# Nanobody substitutions against the FHA domain of StAR-related lipid transfer protein 9

Target, from the FHA domain of human StAR-related lipid transfer protein 9: LKEGTTKIGRIDSDQEQDIVLQGQWIERDHCTITSACGVVVLRPARGARCTVNGREVTASCRLTQGAVITLG

Starting nanobody: EVQLVESGGGLVQPGGSLTLSCAASGSISNIHTDAWYRQAPGKKRELVAGITSLDIRIYMDSVKGRFTISRDNAKNSVYLQMNSLRAEDTAVYYCTAVFEDEYTGRRTKYWGQGTLVTVSS

The predicted pose of the binder on its target:
Amino acid sequence: LKEGTTKIGRIDSDQEQDIVLQGQWIERDHCTITSACGVVVLRPARGARCTVNGREVTASCRLTQGAVITLG
Amino acid sequence: EVQLVESGGGLVQPGGSLTLSCAASGSISNIHTDAWYRQAPGKKRELVAGITSLDIRIYMDSVKGRFTISRDNAKNSVYLQMNSLRAEDTAVYYCTAVFEDEYTGRRTKYWGQGTLVTVSS
Repeated sequence: LKEGTTKIGRIDSDQEQDIVLQGQWIERDHCTITSACGVVVLRPARGARCTVNGREVTASCRLTQGAVITLG
Repeated sequence: EVQLVESGGGLVQPGGSLTLSCAASGSISNIHTDAWYRQAPGKKRELVAGITSLDIRIYMDSVKGRFTISRDNAKNSVYLQMNSLRAEDTAVYYCTAVFEDEYTGRRTKYWGQGTLVTVSS
């Protein structure tokens, strides 16, 4: 299993983003996806619009393989 | 050095479909994340869809349900299936890949040259 964090957010962040977003409904450090020890977790930033498999999430959410995330 | 080559763009009528392909070649060790971006005339480049190493698929709300991203790791290729195309989907589409150096952990982002998709009657 690959480990690490995928950073997803705007280019104006202090952090280098792996996936760059833009738009009025996008937070600076919109969310991260972290894989460690066989567990994958989505962590949305405060106020960031995210869905997982069609359900809106506002807190850390464990993801299964092939999960579909919608942003914005 | 890594190269990304997009293909599959073209002219299509509204409601039509296209499949874009992106093949990675060169000195490739580990792909961390792949994504498709697009840039319409006069607009800023925007994310369309992304895919991580565990097939976690990410879509902007504007394309969900119409576009599907997929990856074939054996061929180092990423695909974007675009259905129910609309005039606003007209843009140059770019694939990107983030590679992580297995020795240093450094991440490098590569961009293709782009493929034009025109949706018009």

The binder's CDR2 pairs backbone to backbone with the target from Gly66 to Leu71. Its framework lies against target Ile19 to Gln22, while CDR1 and CDR3 reach target Thr5, Thr6 and Asp18. Numbering is sequential along each chain and follows no antibody scheme.

Every structure and outcome here is a computational prediction, and no binding has been measured. Each trial makes substitutions in the incumbent, the best binder so far.

## 1. N30R, T33V, D55G, R107K

Binder Asn30 grazes target Lys2, and binder Asp55 grazes target Gly66 and Ala67. Binder Thr33 rests on target Ile19, while binder Arg107 bonds to target Asp18 and the Thr5 backbone.

The variant scores level with the start, which stays. Val33 and Lys107 reproduce the old contacts, suggesting that similar side chains fit at both positions.

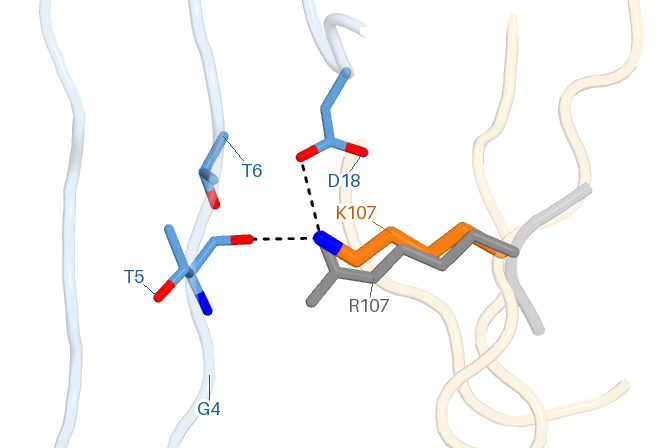
R107K beside target Gly4, Thr5, Thr6 and Asp18, with the old side chain gray, the new one orange and the target blue. Throughout, dashed lines are the polar contacts of just the one model drawn; only those that persist from model to model count as bonds in the text.

## 2. R57M

Binder Arg57 hydrogen-bonds to the backbone of target Gly66 and pairs with target Ala67 and Ile69.

The result is about even. Met57 leans on target Gly66 and keeps the backbone pairing, which probably matters more than the charge.

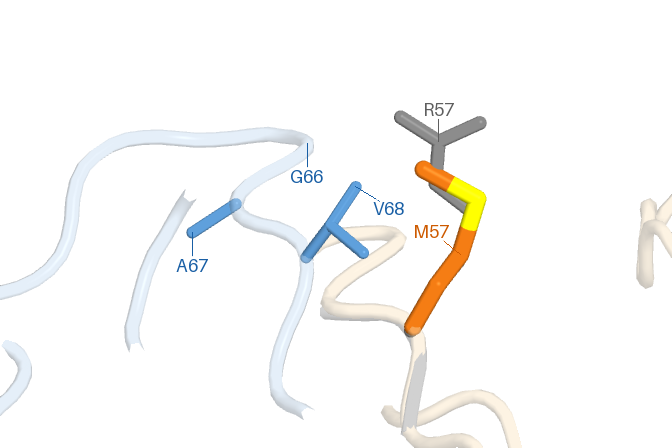
R57M with target Gly66, Ala67 and Val68.

## 3. D55T, Y59L, R107Y

Binder Asp55 lies near target Gly66, binder Tyr59 covers target Val68, and binder Arg107 forms a salt bridge with target Asp18.

This set scores far below the incumbent. Leu59 keeps its backbone bonds but leaves target Val68. Tyr107 abandons target Thr5 and Asp18 for Lys2 and Glu3. The lost salt bridge is a plausible cause, though it is not isolated here.

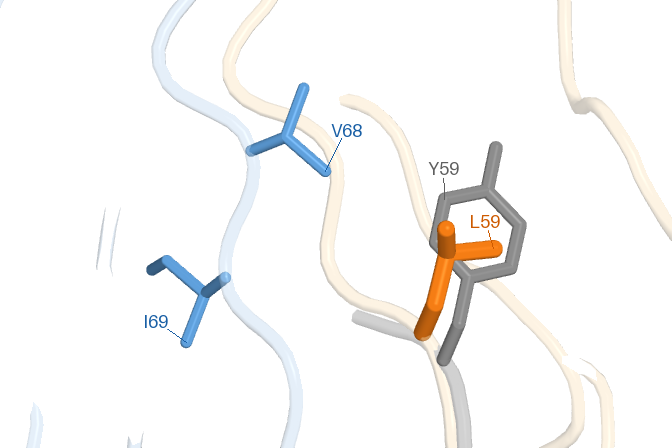
Y59L with target Val68 and Ile69.

## 4. I31W, T33S, I58V

Binder Ile31 skims target Lys2, binder Thr33 meets target Ile19, and binder Ile58 sits against target Ile69 and Leu71.

Together, the substitutions score far below the incumbent. Trp31 finds no lasting partner, Ser33 loses target Ile19, and Val58 retains only target Leu71. Trimming these two side chains may leave the hydrophobic patch underfilled.

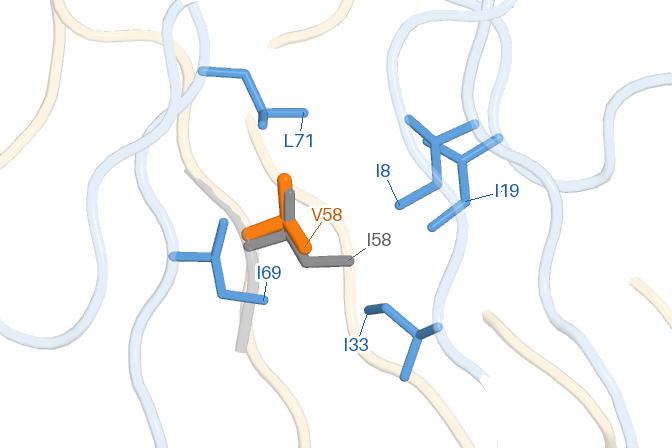
I58V among target Ile8, Ile19, Ile33, Ile69 and Leu71.

## 5. R57L

Leucine replaces binder Arg57, which bonds to target Gly66, Ala67 and Ile69.

It scores on a par with the incumbent and is not kept. Leu57 preserves the pairing and reaches target Val68, a gain perhaps offset as binder Ile58 slips off target Ile69.

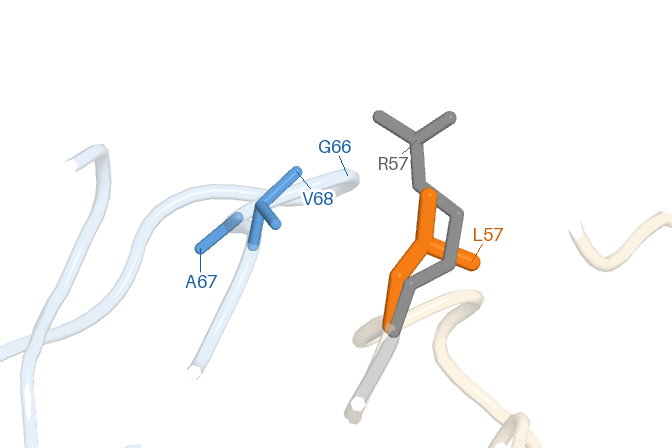
R57L with target Gly66, Ala67 and Val68.

## 6. I31Q, S53Q, I56N, Y59V

Binder Ile31 and Ser53 brush target Lys2. Binder Ile56 nestles against target Leu63 and Ile69, and binder Tyr59 against target Val68.

The design scores far below the incumbent, and its placement is too uncertain to assign contacts. Putting polar asparagine at a hydrophobic site is a likely cost, but the other substitutions may contribute.

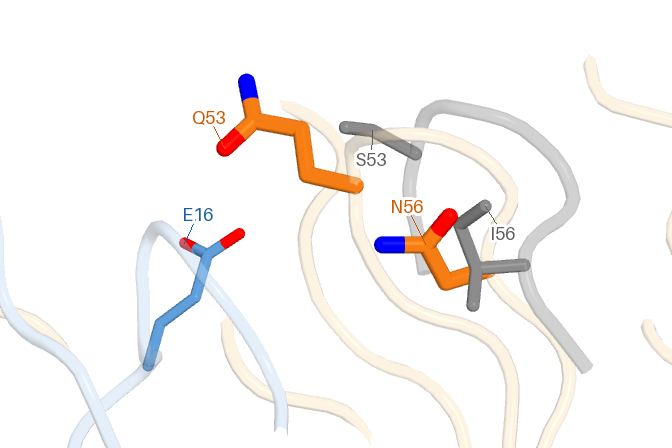
I56N and S53Q with target Glu16, the old binder overlaid on the new pose.

## 7. D55G, R57L, K109T

Binder Asp55 and Arg57 adjoin target Gly66 and Ala67. In CDR3, Lys109 only skirts target Gln17, Asp18 and Val20.

This combination scores above the incumbent and replaces it. Leu57 again meets target Val68, Gly55 stays peripheral, and Thr109 has no stable contact. R57L alone was neutral, so the gain seems to need its companions, though the contacts do not show why.

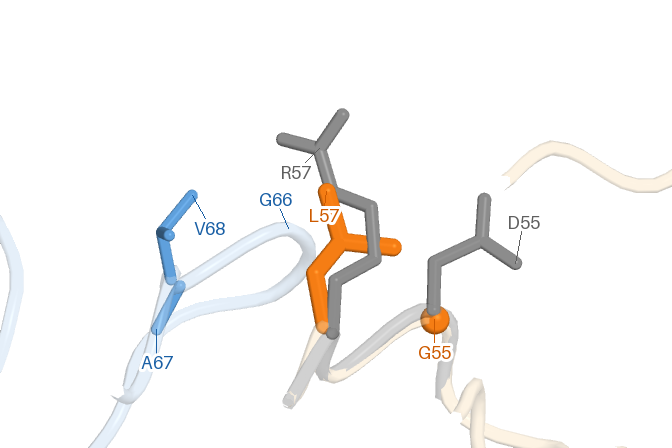
R57L and D55G with target Gly66, Ala67 and Val68.

## 8. L54T, L57F, Y59W, R107K

Binder Leu54 sits loosely near target Ser35 and Val40. Binder Leu57 and Tyr59 share target Val68, and binder Arg107 holds target Asp18.

The variant scores far below the incumbent. Thr54 touches target Val40 and Lys107 keeps the salt bridge. Both new rings contact target Val68, but binder Trp59 and Asp61 lose their backbone bonds to target Leu71. The added bulk may pry open that end of the pairing.

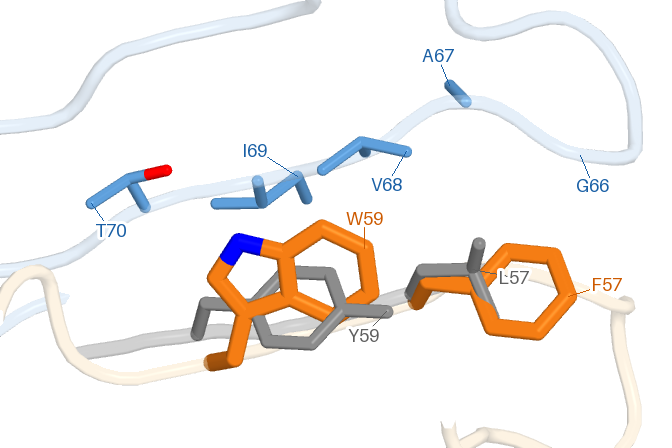
L57F and Y59W along target Gly66 to Thr70.

## 9. L54H

In CDR2, Leu54 makes only glancing contact with target Leu1, Lys2, Ser35, Val40 and Gln65.

Histidine scores about the same and is set aside. It hydrogen-bonds to target Ser35 and presses on target Val40, while binder Tyr37 loses its packing with target Val20. These changes may cancel.

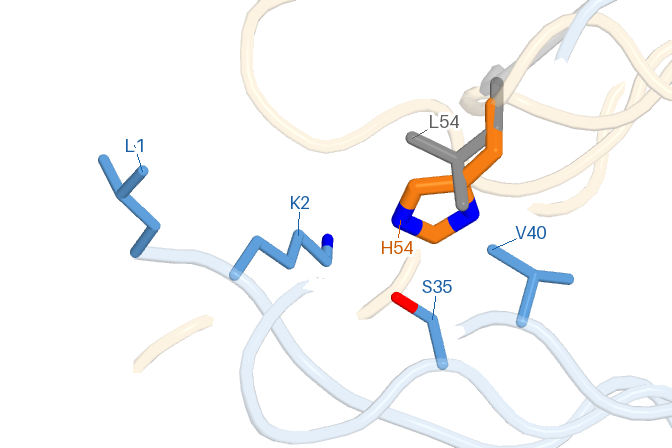
L54H with target Leu1, Lys2, Ser35 and Val40.

## 10. N30D, I31D, T33W, T52H

Binder Thr33 rests on target Ile19. Binder Asn30 and Thr52 graze target Lys2 and Thr6 respectively, and binder Ile31 has no regular partner.

The design scores alongside the incumbent, which stays. Trp33 spans target Thr6, Ile19 and Ile33, and Asp31 bonds to target Ser35. Binder Tyr59, however, loses its backbone bond to target Leu71, so new contacts seem to come at the expense of pairing.

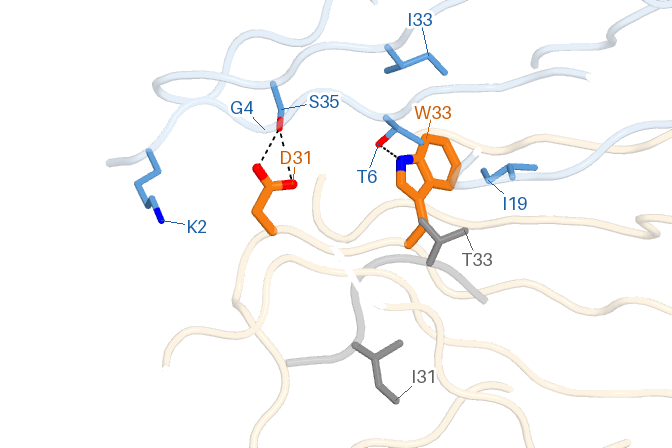
T33W and I31D with target residues including Thr6, Ile19, Ile33 and Ser35.

## 11. T33V, L54H, G55D, T109H

Binder Thr33 contacts target Ile19, binder Leu54 and Gly55 hover near target Ser35 and Gly66 respectively, and binder Thr109 has no steady partner.

Scoring above the incumbent, this design takes over. Val33 keeps target Ile19. His54 fits against target Leu1 and Val40, bonding to target Ser35 and the Lys2 backbone. The restored Asp55 bonds to target Gln65 and Gly66, while His109 bonds to the target Gln17 backbone and lies on target Asp18. L54H alone was neutral, so hydrogen bonds added across both loops may act together.

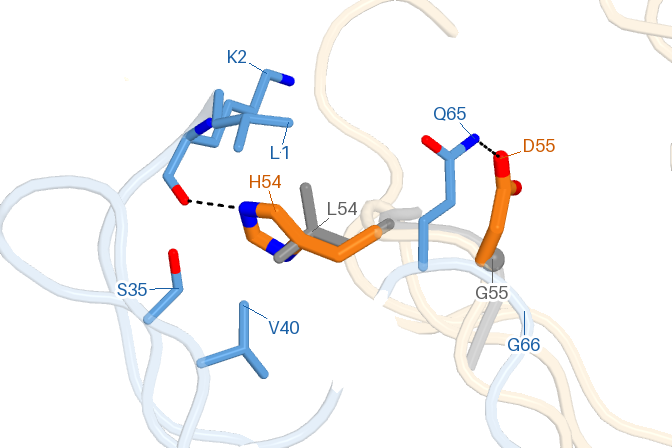
L54H and G55D with target Leu1, Lys2, Ser35, Val40, Gln65 and Gly66.

## 12. F99V

Phe99, in the binder's CDR3, makes no sustained contact with the target.

Valine scores slightly above the incumbent and is carried forward. It makes no sustained contact either, so the interface does not explain this small gain.

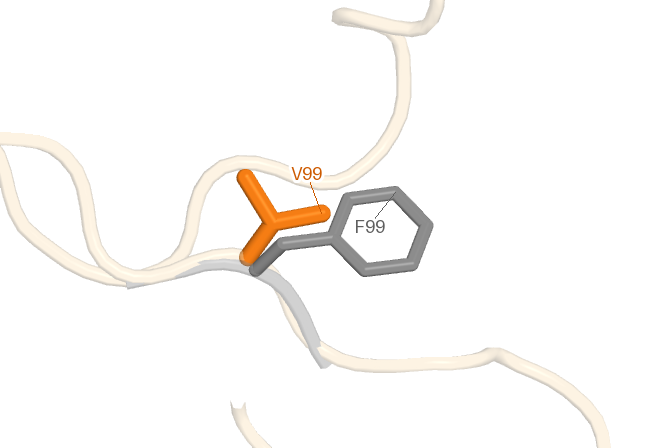
F99V, with no target residue near enough to draw.

## 13. L57M

Binder Leu57 lies on target Val68 and pairs with target Ala67 and Ile69.

The two designs score about equally, and leucine stays. Met57 keeps these contacts and adds target Gly66, again suggesting that this position works mainly through its backbone.

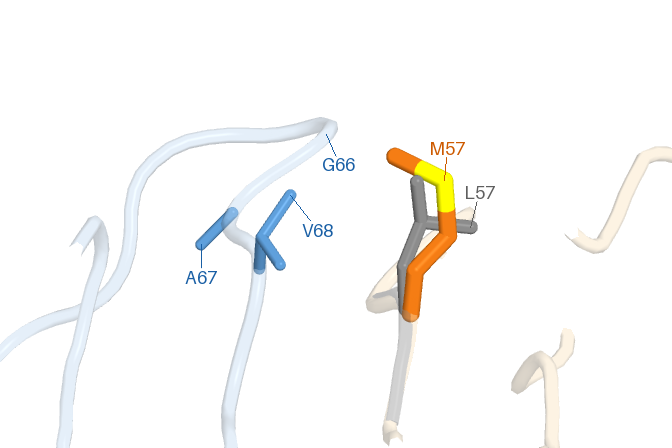
L57M with target Gly66, Ala67 and Val68.

## 14. H54Y

Binder His54 hydrogen-bonds to target Lys2 and Ser35 and touches target Leu1 and Val40.

Tyrosine scores level with it and is not adopted. The ring keeps similar packing but bonds instead to target Thr6 and the Ile33 backbone, apparently an even exchange.

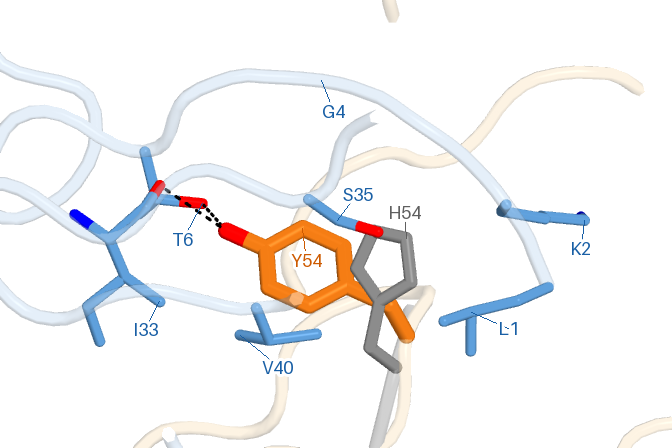
H54Y with target residues including Leu1, Thr6, Ile33, Ser35 and Val40.

## 15. H32S, H54W, V98Y, H109K

Binder His32 bonds to target Thr5 and Thr6, and binder His54 to target Lys2 and Ser35. Binder Val98 and His109 both touch target Asp18.

This variant scores far below the incumbent. Ser32 loses its contacts, Trp54 lacks the bond to target Ser35, and Lys109 hardly reaches target Asp18. Binder Arg107 also releases target Thr5. Tyr98 gains a bond to target Glu16, seemingly too little to repair the polar network.

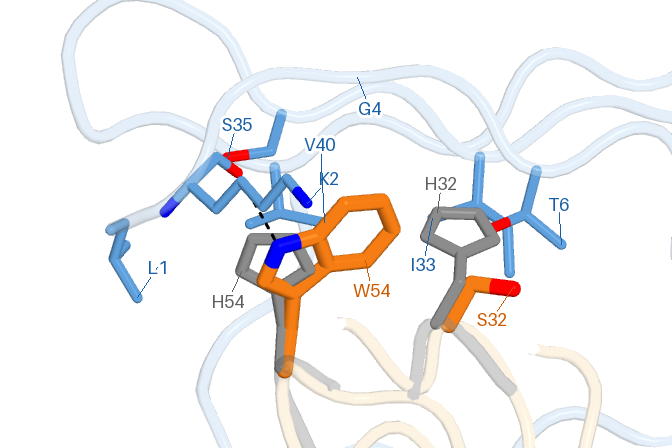
H54W and H32S with target residues including Lys2, Gly4, Thr6, Ile33, Ser35 and Val40.

## 16. D55T, Y59V, V98R, H109I

Binder Asp55 bonds to target Gln65 and Gly66, binder Tyr59 covers target Val68, and binder Val98 and His109 meet target Asp18.

The outcome is a near tie, leaving the incumbent in place. Thr55 and Val59 keep their backbone bonds, but Val59 leaves target Val68 and Ile109 disengages. Arg98 forms salt bridges with target Glu16 and Asp18, which may compensate.

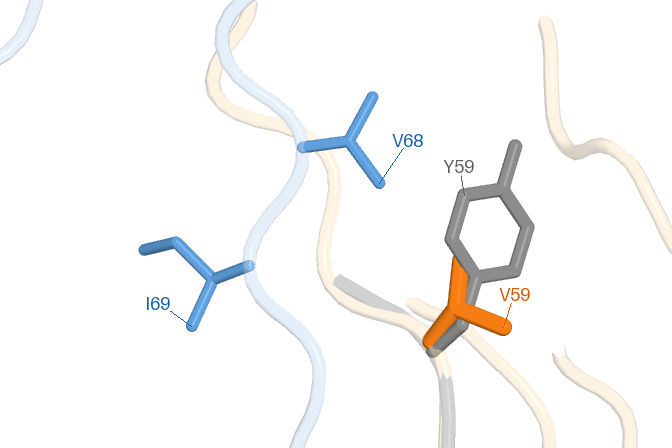
Y59V with target Val68 and Ile69.

## 17. R107Y

Binder Arg107 pairs its charge with target Asp18 and hydrogen-bonds to the target Thr5 backbone.

The substitution scores below the incumbent. Tyr107 still touches target Asp18 but makes neither bond, and binder His109 loses its bond to target Gln17. A neutral ring appears to be a poor replacement for a cation beside this carboxylate.

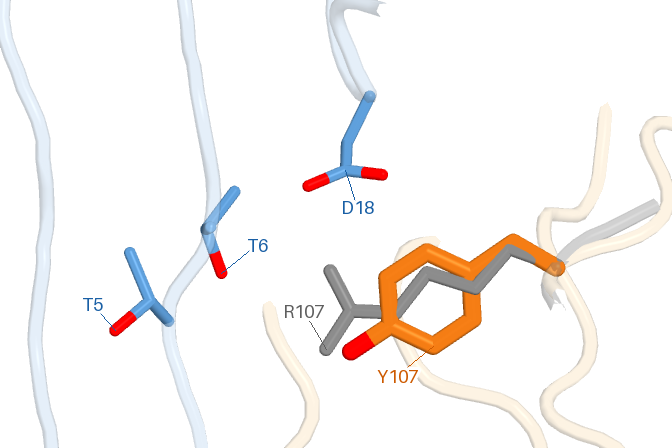
R107Y with target Thr5, Thr6 and Asp18.

## What this target wants

The best design is that of trial 12: EVQLVESGGGLVQPGGSLTLSCAASGSISNIHVDAWYRQAPGKKRELVAGITSHDILIYMDSVKGRFTISRDNAKNSVYLQMNSLRAEDTAVYYCTAVVEDEYTGRRTHYWGQGTLVTVSS

It carries T33V, L54H, R57L, F99V and K109H relative to the start, scores far above it, and has a confidently predicted interface.

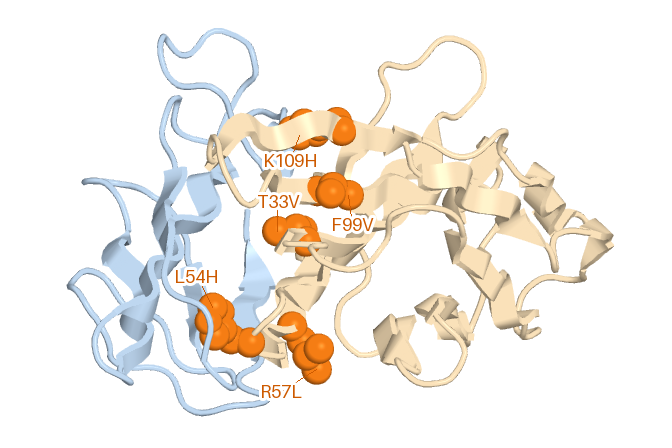
The final complex, with the target pale blue, the binder pale orange and side chains that differ from the start as orange spheres.

The predictions favor unbroken backbone pairing of binder positions 55, 57, 59 and 61 with target Gly66 to Leu71. Position 57 accepts arginine, leucine or methionine. Tyrosine at 59 covers target Val68, although valine is tolerated in one combination. Alongside, hydrophobic binder Val33, Leu47, Ile56 and Ile58 suit the patch formed by target Ile19, Leu21, Leu63, Ile69 and Leu71.

Around that core, the predictions favor polar partners. Binder position 107 should offer target Asp18 a positive charge, and binder His32 supplies hydrogen bonds to target Thr5 and Thr6. Histidine or tyrosine fits binder position 54, while binder His109 or Arg98 can engage the target loop around Asp18.

The clearest substitution to avoid is tyrosine at binder position 107. Smaller or more polar residues at 32, 33, 56 and 58, and larger rings at both 57 and 59, also look unfavorable, although that evidence comes only from combined substitutions.